Student: The target is a Lacal_2735 family protein from Bacteroidales: MEKYNRIVIELYKKCFSDHINGKEIDENVVSEAQKELNFAIDKAKVHNEPTDELESLKEDINHLKYNLL

The starting antibody Fv is: VH: QVQLVQSGAEVKKPGASVKVSCKASGYNFNLYSINWMRQAPGQGLEWMGWIRTVIDWKTYADKFQGRVTFTLDTSISTAYMELSRLRSDDTAVYYCARGLTELPFLLPLAIWGQGTLVTVSS VL: DVVMTQSPLSLPVTLGQPASISCRSSQSLLRRDGNSALHWYLQKPGQSPQLLIYEASNRASGVPDRFSGSGSGTDFTLKISRVEAEDVGVYYCMQDLRYPPTFGQGTKLEIK

The predicted pose of the binder on its target:
């Protein structure tokens, strides 16, 4: 059973799978992944749940967007 | 103290499988990827793949696709690498390593396990 | 795959003298942020590799300042200002910008 929202994980994997396979990264997918991660982080804060794992995934997406694209 | 401690040396016959463990301590295991490399005797380093621990997502080098499997036991902060259908040219020291940062792809590999010698012979 | 080519492959050095190792990549390793995805490792006899230099020029924690890295894009150099006995081993460059990550063949440094 997935610990995190499947949509978030699918978007994250899509971003990096394209990079891994040498394909052009879709900026719309990156933006959607950022939005879904931010939403998941905000939801976790409202429920007093740890955010460090989600923040780690968000940092990966930020690195991809700002350093690799 | 951040460290990776690997399981001990193994001797295997061709056709068998081997499973090497890599136990992490001193940091939050879920936040960092684990990379696997190997080094045949007297040879250079070869990257085998990595696992993004937080989401249990695995990437294998093409050469090993179909023969290697990465698994995790997060309850004991341990990563595993299993290589199947062993051949004599799989004889090597196998290493796990963690990056300097949490990023999965642009990782200077700052923390290395001590290595696990796997010998494959008839 | 990105091919990493080191030169020389064997480097005998007199104790106390400088040493220089070249690493060239078949493709640019320059990231958008201006850093190069090129790292140097030392594997001392009987030990695991240890990180020396990351992103072409940054010394890893605990690495003496006699080690320095330079270069950008495709051409990189590791320098040791004065070789000590503890510097013996095999030096590897490694890139992690393009999939898969790849290592150079190694440069074996020996005291002659």
């Amino acid at each position: 059973m997935e610990k995190y929202n499947r949509i978030v994980i699918e978007l994250y994997k899509k971003c990096f799978s394209d990079h891994i396979n040498g394909k052009e990264i879709d900026e719309n997918v990156v933006s959607e992944a950022q939005k879904e991660l931010n939403f998941a982080i905000d939801k976790a804060k409202v429920h007093n749940e740890p955010t460090d794992e989600l923040e780690s995934l968000k940092e990966d997406i930020n690195h991809l967007k700002y350093n690799l694209l | 103290q951040v460290q990776l401690v690997q399981s001990g040396a193994e001797v295997k016959k061709p056709g068998a499988s081997v499973k090497v463990s890599c136990k992490a301590s001193g940091y939050n295991f879920n936040l960092y990827s684990i990379n696997w490399m190997r080094q045949a005797p007297g040879q250079g380093l070869e990257w085998m793949g990595w696992i993004r621990t937080v989401i249990d997502w695995k990437t294998y080098a093409d050469k090993f696709q179909g023969r290697v499997t990465f698994t995790l036991d997060t309850s004991i902060s341990t990563a595993y690498m299993e290589l199947s259908r062993l051949r004599s040219d799989d004889t090597a020291v196998y290493y796990c390593a963690r990056g300097l940062t949490e990023l999965p792809f642009l990782l200077p590999l700052a923390i290395w396990g001590q290595g696990t010698l796997v010998t494959v012979s008839s | 795959d990105v091919v990493m080519t080191q030169s020389p492959l064997s480097l005998p050095v007199t104790l106390g003298q400088p040493a220089s190792i070249s690493c060239r990549s078949s493709q640019s390793l320059l990231r958008r942020d201006g850093n190069s995805a090129l790292h140097w490792y030392l594997q001392k006899p009987g030990q695991s590799p240890q990180l020396l230099i990351y992103e072409a020029s940054n010394r890893a924690s605990g690495v003496p300042d006699r080690f320095s890295g330079s270069g950008s894009g495709t051409d990189f150099t590791l320098k040791i200002s004065r070789v000590e006995a503890e510097d013996v081993g095999v030096y590897y460059c490694m890139q992690d910008l393009r999939y898969p990550p790849t290592f150079g063949q190694g440069t074996k440094l020996e005291i002659k």

Where do they meet?

Tutor: On a mostly helical surface. Numbering is sequential along each chain, and residues not marked heavy or light are the target's. Heavy CDR2 covers Ile9, Tyr12, Phe16, Ile20 and Leu57, while heavy CDR1 meets Asp52 and Glu53. Heavy CDR3 reaches Phe16 and Asp60, and light CDR1 holds the target's C-terminus. Every structure and outcome here is a prediction, with no measurement behind it.

Student: What do light R31T and Y99W do to affinity?

Tutor: Nothing meaningful; predicted affinity holds steady, so the parent stays. Light Trp99 rests against Ile20 as tyrosine does, suggesting either ring serves. Light position 31 only grazes the target, before and after.

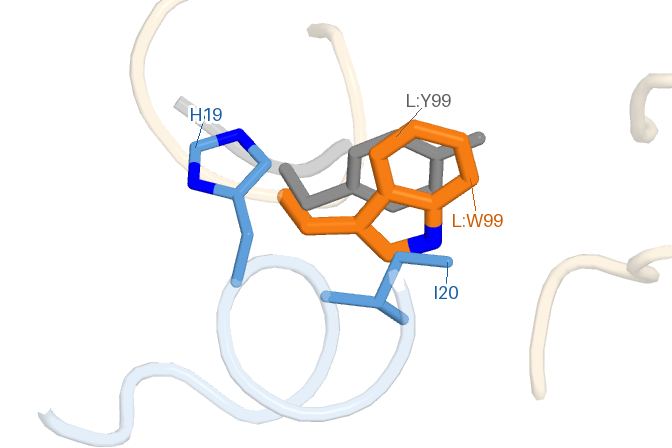
Light Y99W beside His19 and Ile20, with the old side chain gray, the new orange and target residues blue. Each close-up shows one of several predicted models, with close polar atoms joined by dashes; the text goes by what most predictions agree on, which may be fewer bonds.

Student: Heavy S33A with E102T: keep or toss?

Tutor: Keep; predicted binding improves, making this candidate the parent. Heavy position 33 has no lasting contact either way. Heavy Glu102 skims Ser56 and Asp60, whereas threonine touches Ser56 and hydrogen-bonds to Asp60. Removing a negative charge beside aspartate plausibly helps, though neither mutation is tested alone.

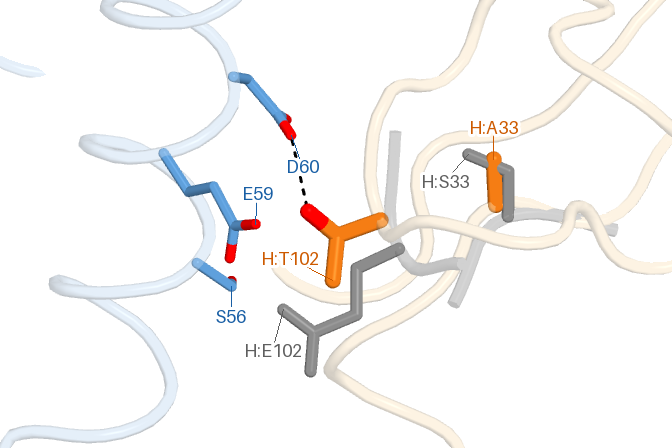
Heavy E102T and S33A, with Ser56, Glu59 and Asp60.

Student: Do heavy I55W and F105W with light Y99T improve, impair or maintain binding?

Tutor: They likely impair it severely. The parent's residues cover hydrophobic surface, including Ile9, Phe16 and Ile20. The candidate cannot be placed reliably, so contacts cannot identify a culprit.

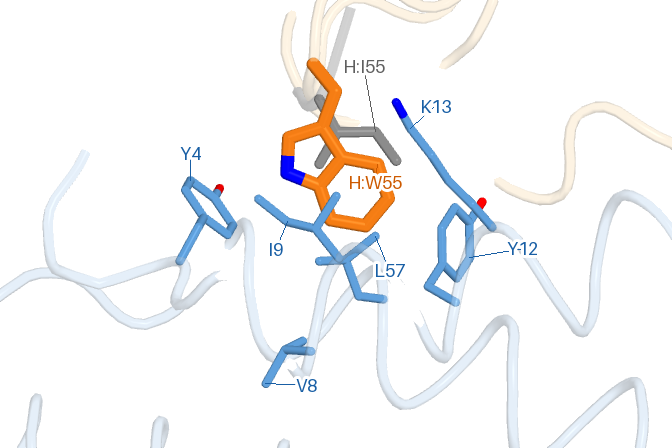
Heavy I55W among Ile9, Tyr12 and Leu57.

Student: Judge heavy R52Y: does binding drop?

Tutor: Yes, predicted binding drops. Arginine hydrogen-bonds to Tyr12 and Ser56 and forms a salt bridge with Asp60. Tyrosine lies against Tyr12 and Leu57 and hydrogen-bonds to Asp60, but a neutral ring apparently cannot replace that charged network.

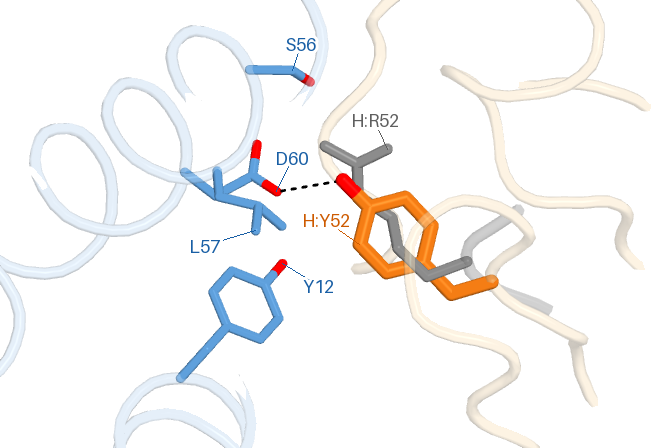
Heavy R52Y with Tyr12, Ser56, Leu57 and Asp60.

Student: Would ordering heavy P104L give me a better binder?

Tutor: Yes, a better one by prediction, and the new parent. Proline hardly reaches Tyr12 and Asp60. Leucine contacts Phe16 and makes a backbone hydrogen bond to Asp60; unlike proline, it has an amide hydrogen to donate. These gains seem to outweigh heavy Thr102 losing Ser56 and Asp60.

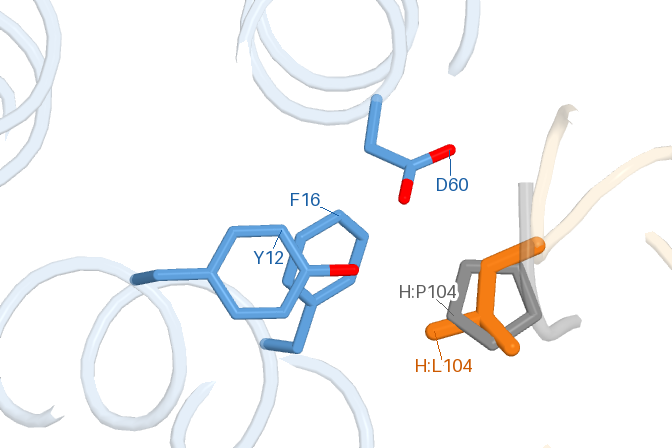
Heavy P104L with Tyr12, Phe16 and Asp60.

Student: Could heavy N28H and R52G with light D33R weaken the interaction?

Tutor: Yes, they likely weaken it greatly. Heavy His28 loses asparagine's hydrogen bond to Asp52, heavy Gly52 loses arginine's whole network, and the binder shifts. Light Arg33 trades aspartate's Asn67 contact for backbone bonds to Lys65 and Tyr66, apparently too little compensation.

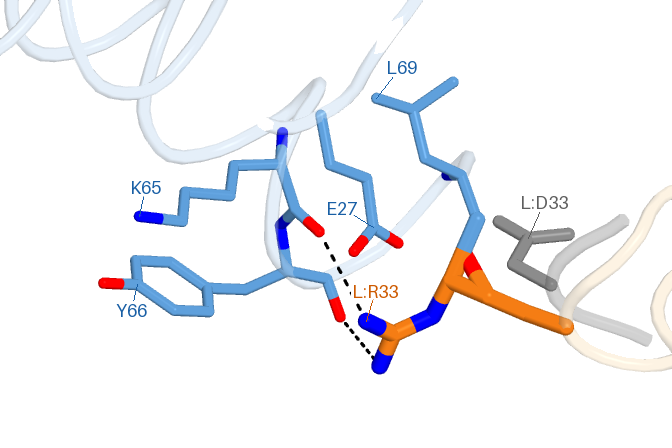
Light D33R near Lys65, Tyr66 and Leu69, with the parent laid onto the new pose.

Student: What do heavy N28Q and N30D with light Y99W do to affinity?

Tutor: They lower predicted affinity. Heavy Gln28 still bonds to Asp52, and light Trp99 still meets Ile20. Heavy Asp30 is the suspect, since it replaces a hydrogen bond to Glu53 with a nearby like charge.

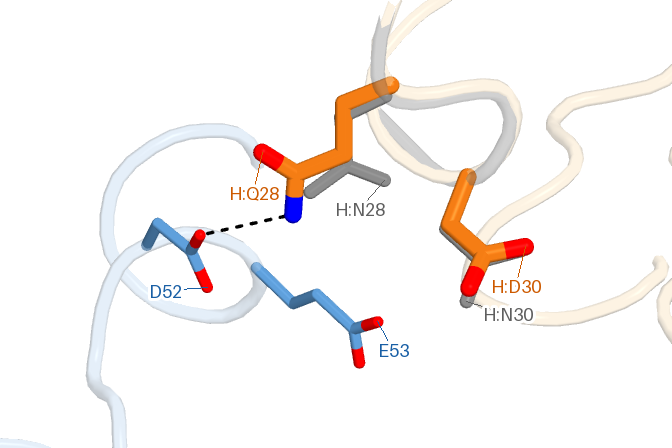
Heavy N30D and N28Q beside Asp52 and Glu53.

Student: Heavy F105G with light R31S and R32S: keep or toss?

Tutor: Toss; computed binding worsens sharply. In the parent, heavy Phe105 covers Phe16 and His19, light Arg32 grips the C-terminal backbone, and light Arg31 makes only glancing contact. Shrinking all three may remove too much, but no dependable structure emerges to check.

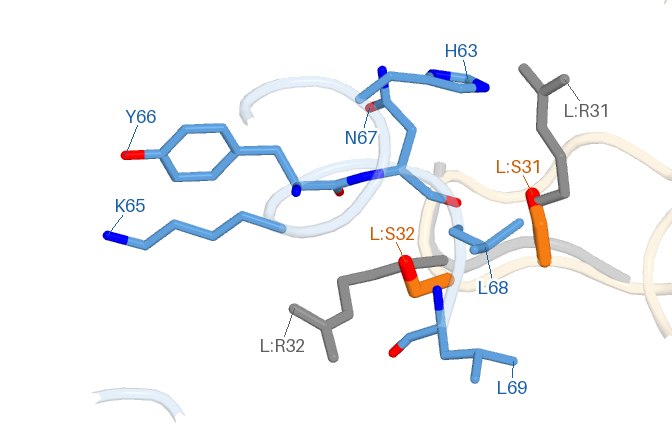
Light R32S and R31S near Asn67, Leu68 and Leu69, with the candidate laid onto the parent's pose.

Student: Estimate whether heavy K58T and F105T with light N35K improve, impair or maintain binding.

Tutor: They likely improve it, and all three carry forward. Heavy Thr105 keeps phenylalanine's contact with Phe16 but not His19. The other two positions make no stable contact before or after, so the contacts leave this gain unexplained.

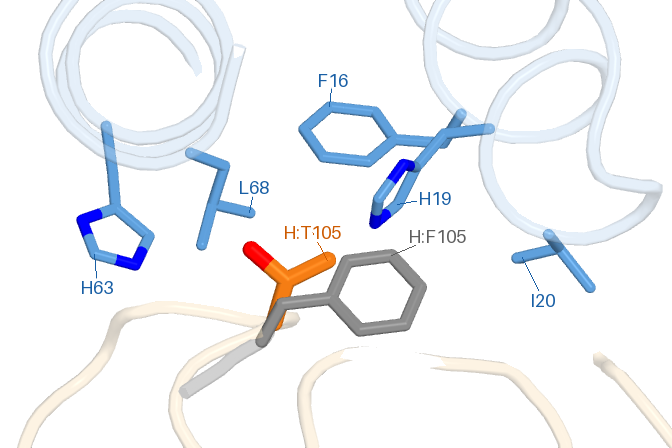
Heavy F105T with Phe16, His19 and Ile20.

Student: Judge heavy R52N and I55D with light R31K: does binding drop?

Tutor: Yes, predicted binding drops steeply, and the candidate's placement is uncertain. Presumably losing the Asp60 salt bridge hurts, as would putting a charge against Ile9, Tyr12 and Leu57. Light Arg31 touches Leu68 in the parent; lysine's effect is unknown.

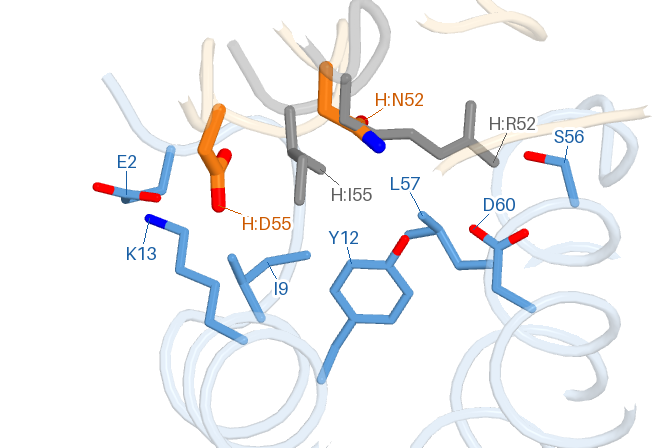
Heavy I55D and R52N near Ile9, Tyr12, Leu57 and Asp60, with the candidate laid onto the parent's pose.

Student: Would heavy N30H with light R32S and D33N give me a better binder?

Tutor: No, a worse one is predicted. Heavy position 30 switches its hydrogen bond from Glu53 to Asp52. Light Ser32 leans on Leu68 where arginine meets Leu69, light Asn33 adds a bond to Asn67, and heavy Leu104 loses Phe16. The lost packing may outweigh the added polar contacts.

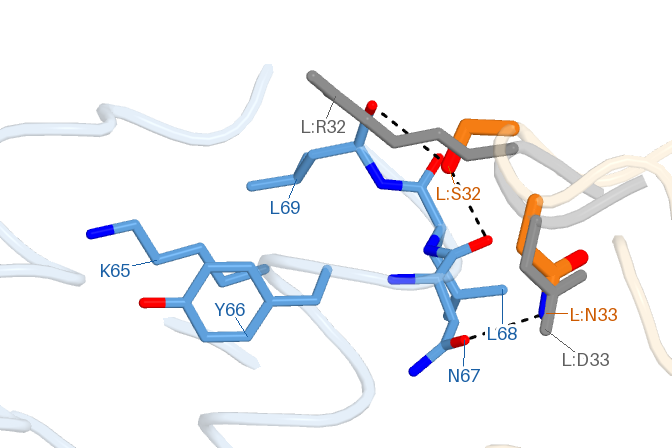
Light R32S and D33N with Asn67, Leu68 and Leu69.

Student: Could heavy W50I weaken the interaction?

Tutor: Unlikely; it is expected to stay similar, and the parent remains. Isoleucine gives up tryptophan's contact with Ile20, which is perhaps dispensable or offset by new heavy CDR3 contacts.

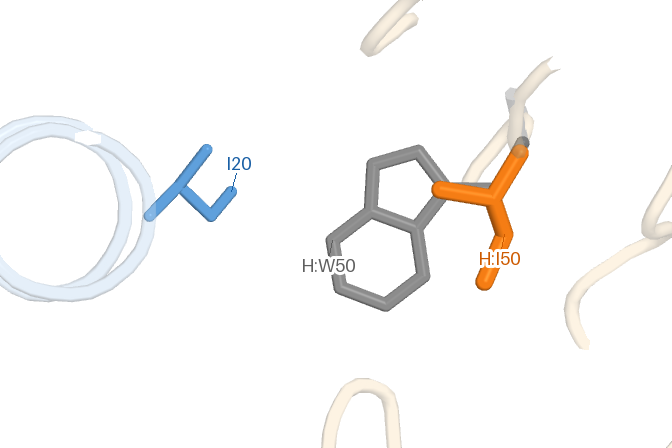
Heavy W50I with Ile20.

Student: What does light Y99Q do to affinity?

Tutor: It lowers predicted affinity greatly. Glutamine still touches Ile20, so contacts alone don't explain it. A flexible polar side chain probably covers that hydrophobic residue less well than a ring.

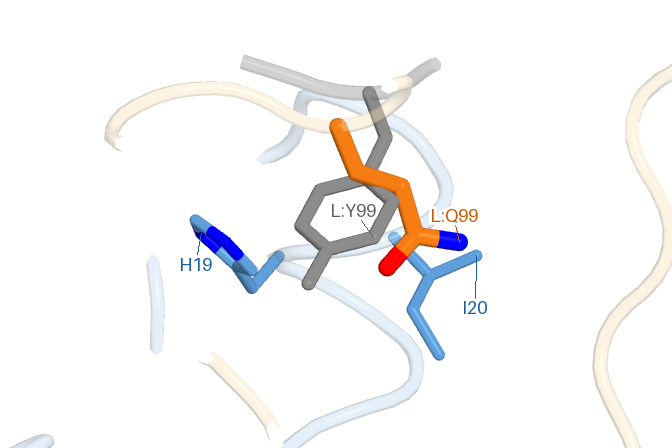
Light Y99Q beside His19 and Ile20.

Student: Heavy I55M with light Y99I: keep or toss?

Tutor: Toss; modelled binding is far worse. Heavy Met55 keeps isoleucine's partners and adds Lys13, while light Ile99 retains Ile20. Light Asp33 loses its backbone bond to Asn67. This fits a preference for a ring at light position 99, although methionine could share the blame.

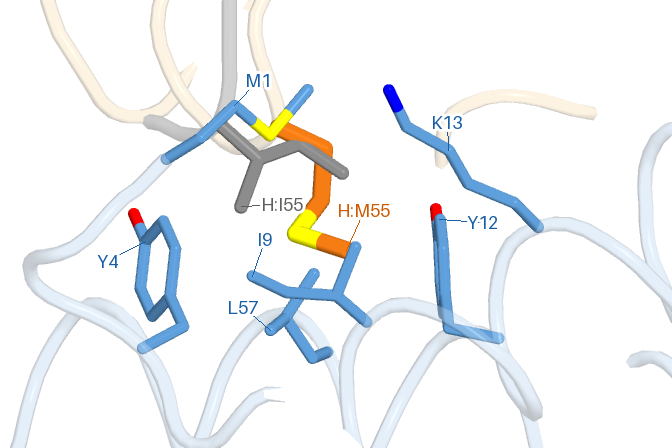
Heavy I55M among Ile9, Tyr12, Lys13 and Leu57.

Student: Does heavy T105Y improve, impair or maintain binding?

Tutor: It likely impairs it. Tyrosine contacts His19 instead of Phe16, suggesting that the compact threonine sits better against Phe16.

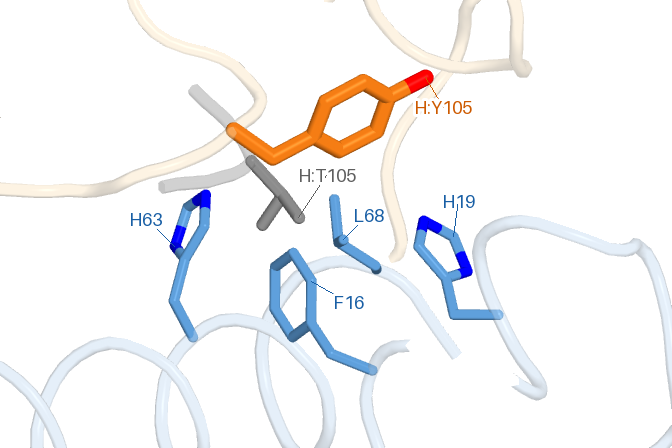
Heavy T105Y with Phe16, His19, His63 and Leu68.

Student: Which design is best overall?

Tutor: The one carrying heavy S33A, K58T, E102T, P104L and F105T with light N35K. It is predicted to bind far better than the start, with a confidently modelled interface: VH: QVQLVQSGAEVKKPGASVKVSCKASGYNFNLYAINWMRQAPGQGLEWMGWIRTVIDWTTYADKFQGRVTFTLDTSISTAYMELSRLRSDDTAVYYCARGLTTLLTLLPLAIWGQGTLVTVSS VL: DVVMTQSPLSLPVTLGQPASISCRSSQSLLRRDGKSALHWYLQKPGQSPQLLIYEASNRASGVPDRFSGSGSGTDFTLKISRVEAEDVGVYYCMQDLRYPPTFGQGTKLEIK

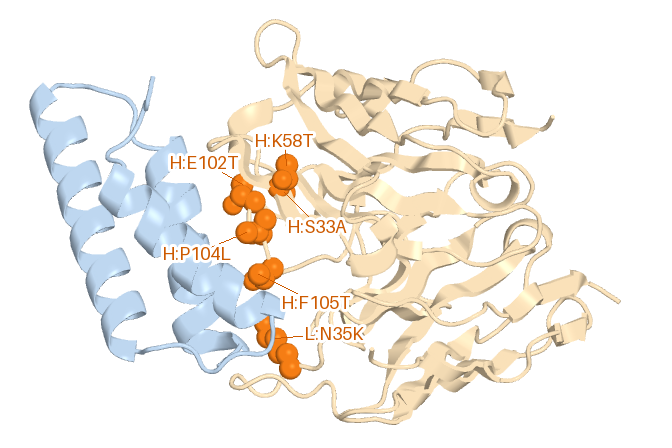
The final complex, with the target pale blue, the binder pale orange and side chains that differ from the start as orange spheres.

Student: So what does this target want?

Tutor: On its acidic side, the predictions favor heavy Arg52 paired with Asp60, and neutral hydrogen bonders, heavy Asn28 and Asn30, at Asp52 and Glu53. On its hydrophobic side, they favor heavy Leu104 against Phe16 with its backbone bonded to Asp60, and an aromatic at light position 99 over Ile20. They also support hydrophobic heavy Ile55, compact heavy Thr105, and light Arg32 and Asp33 along the C-terminus, though mostly through combined mutations. They argue against acids at heavy positions 30, 55 and 102, tyrosine at heavy position 105, and giving up either heavy Arg52 or the ring at light position 99.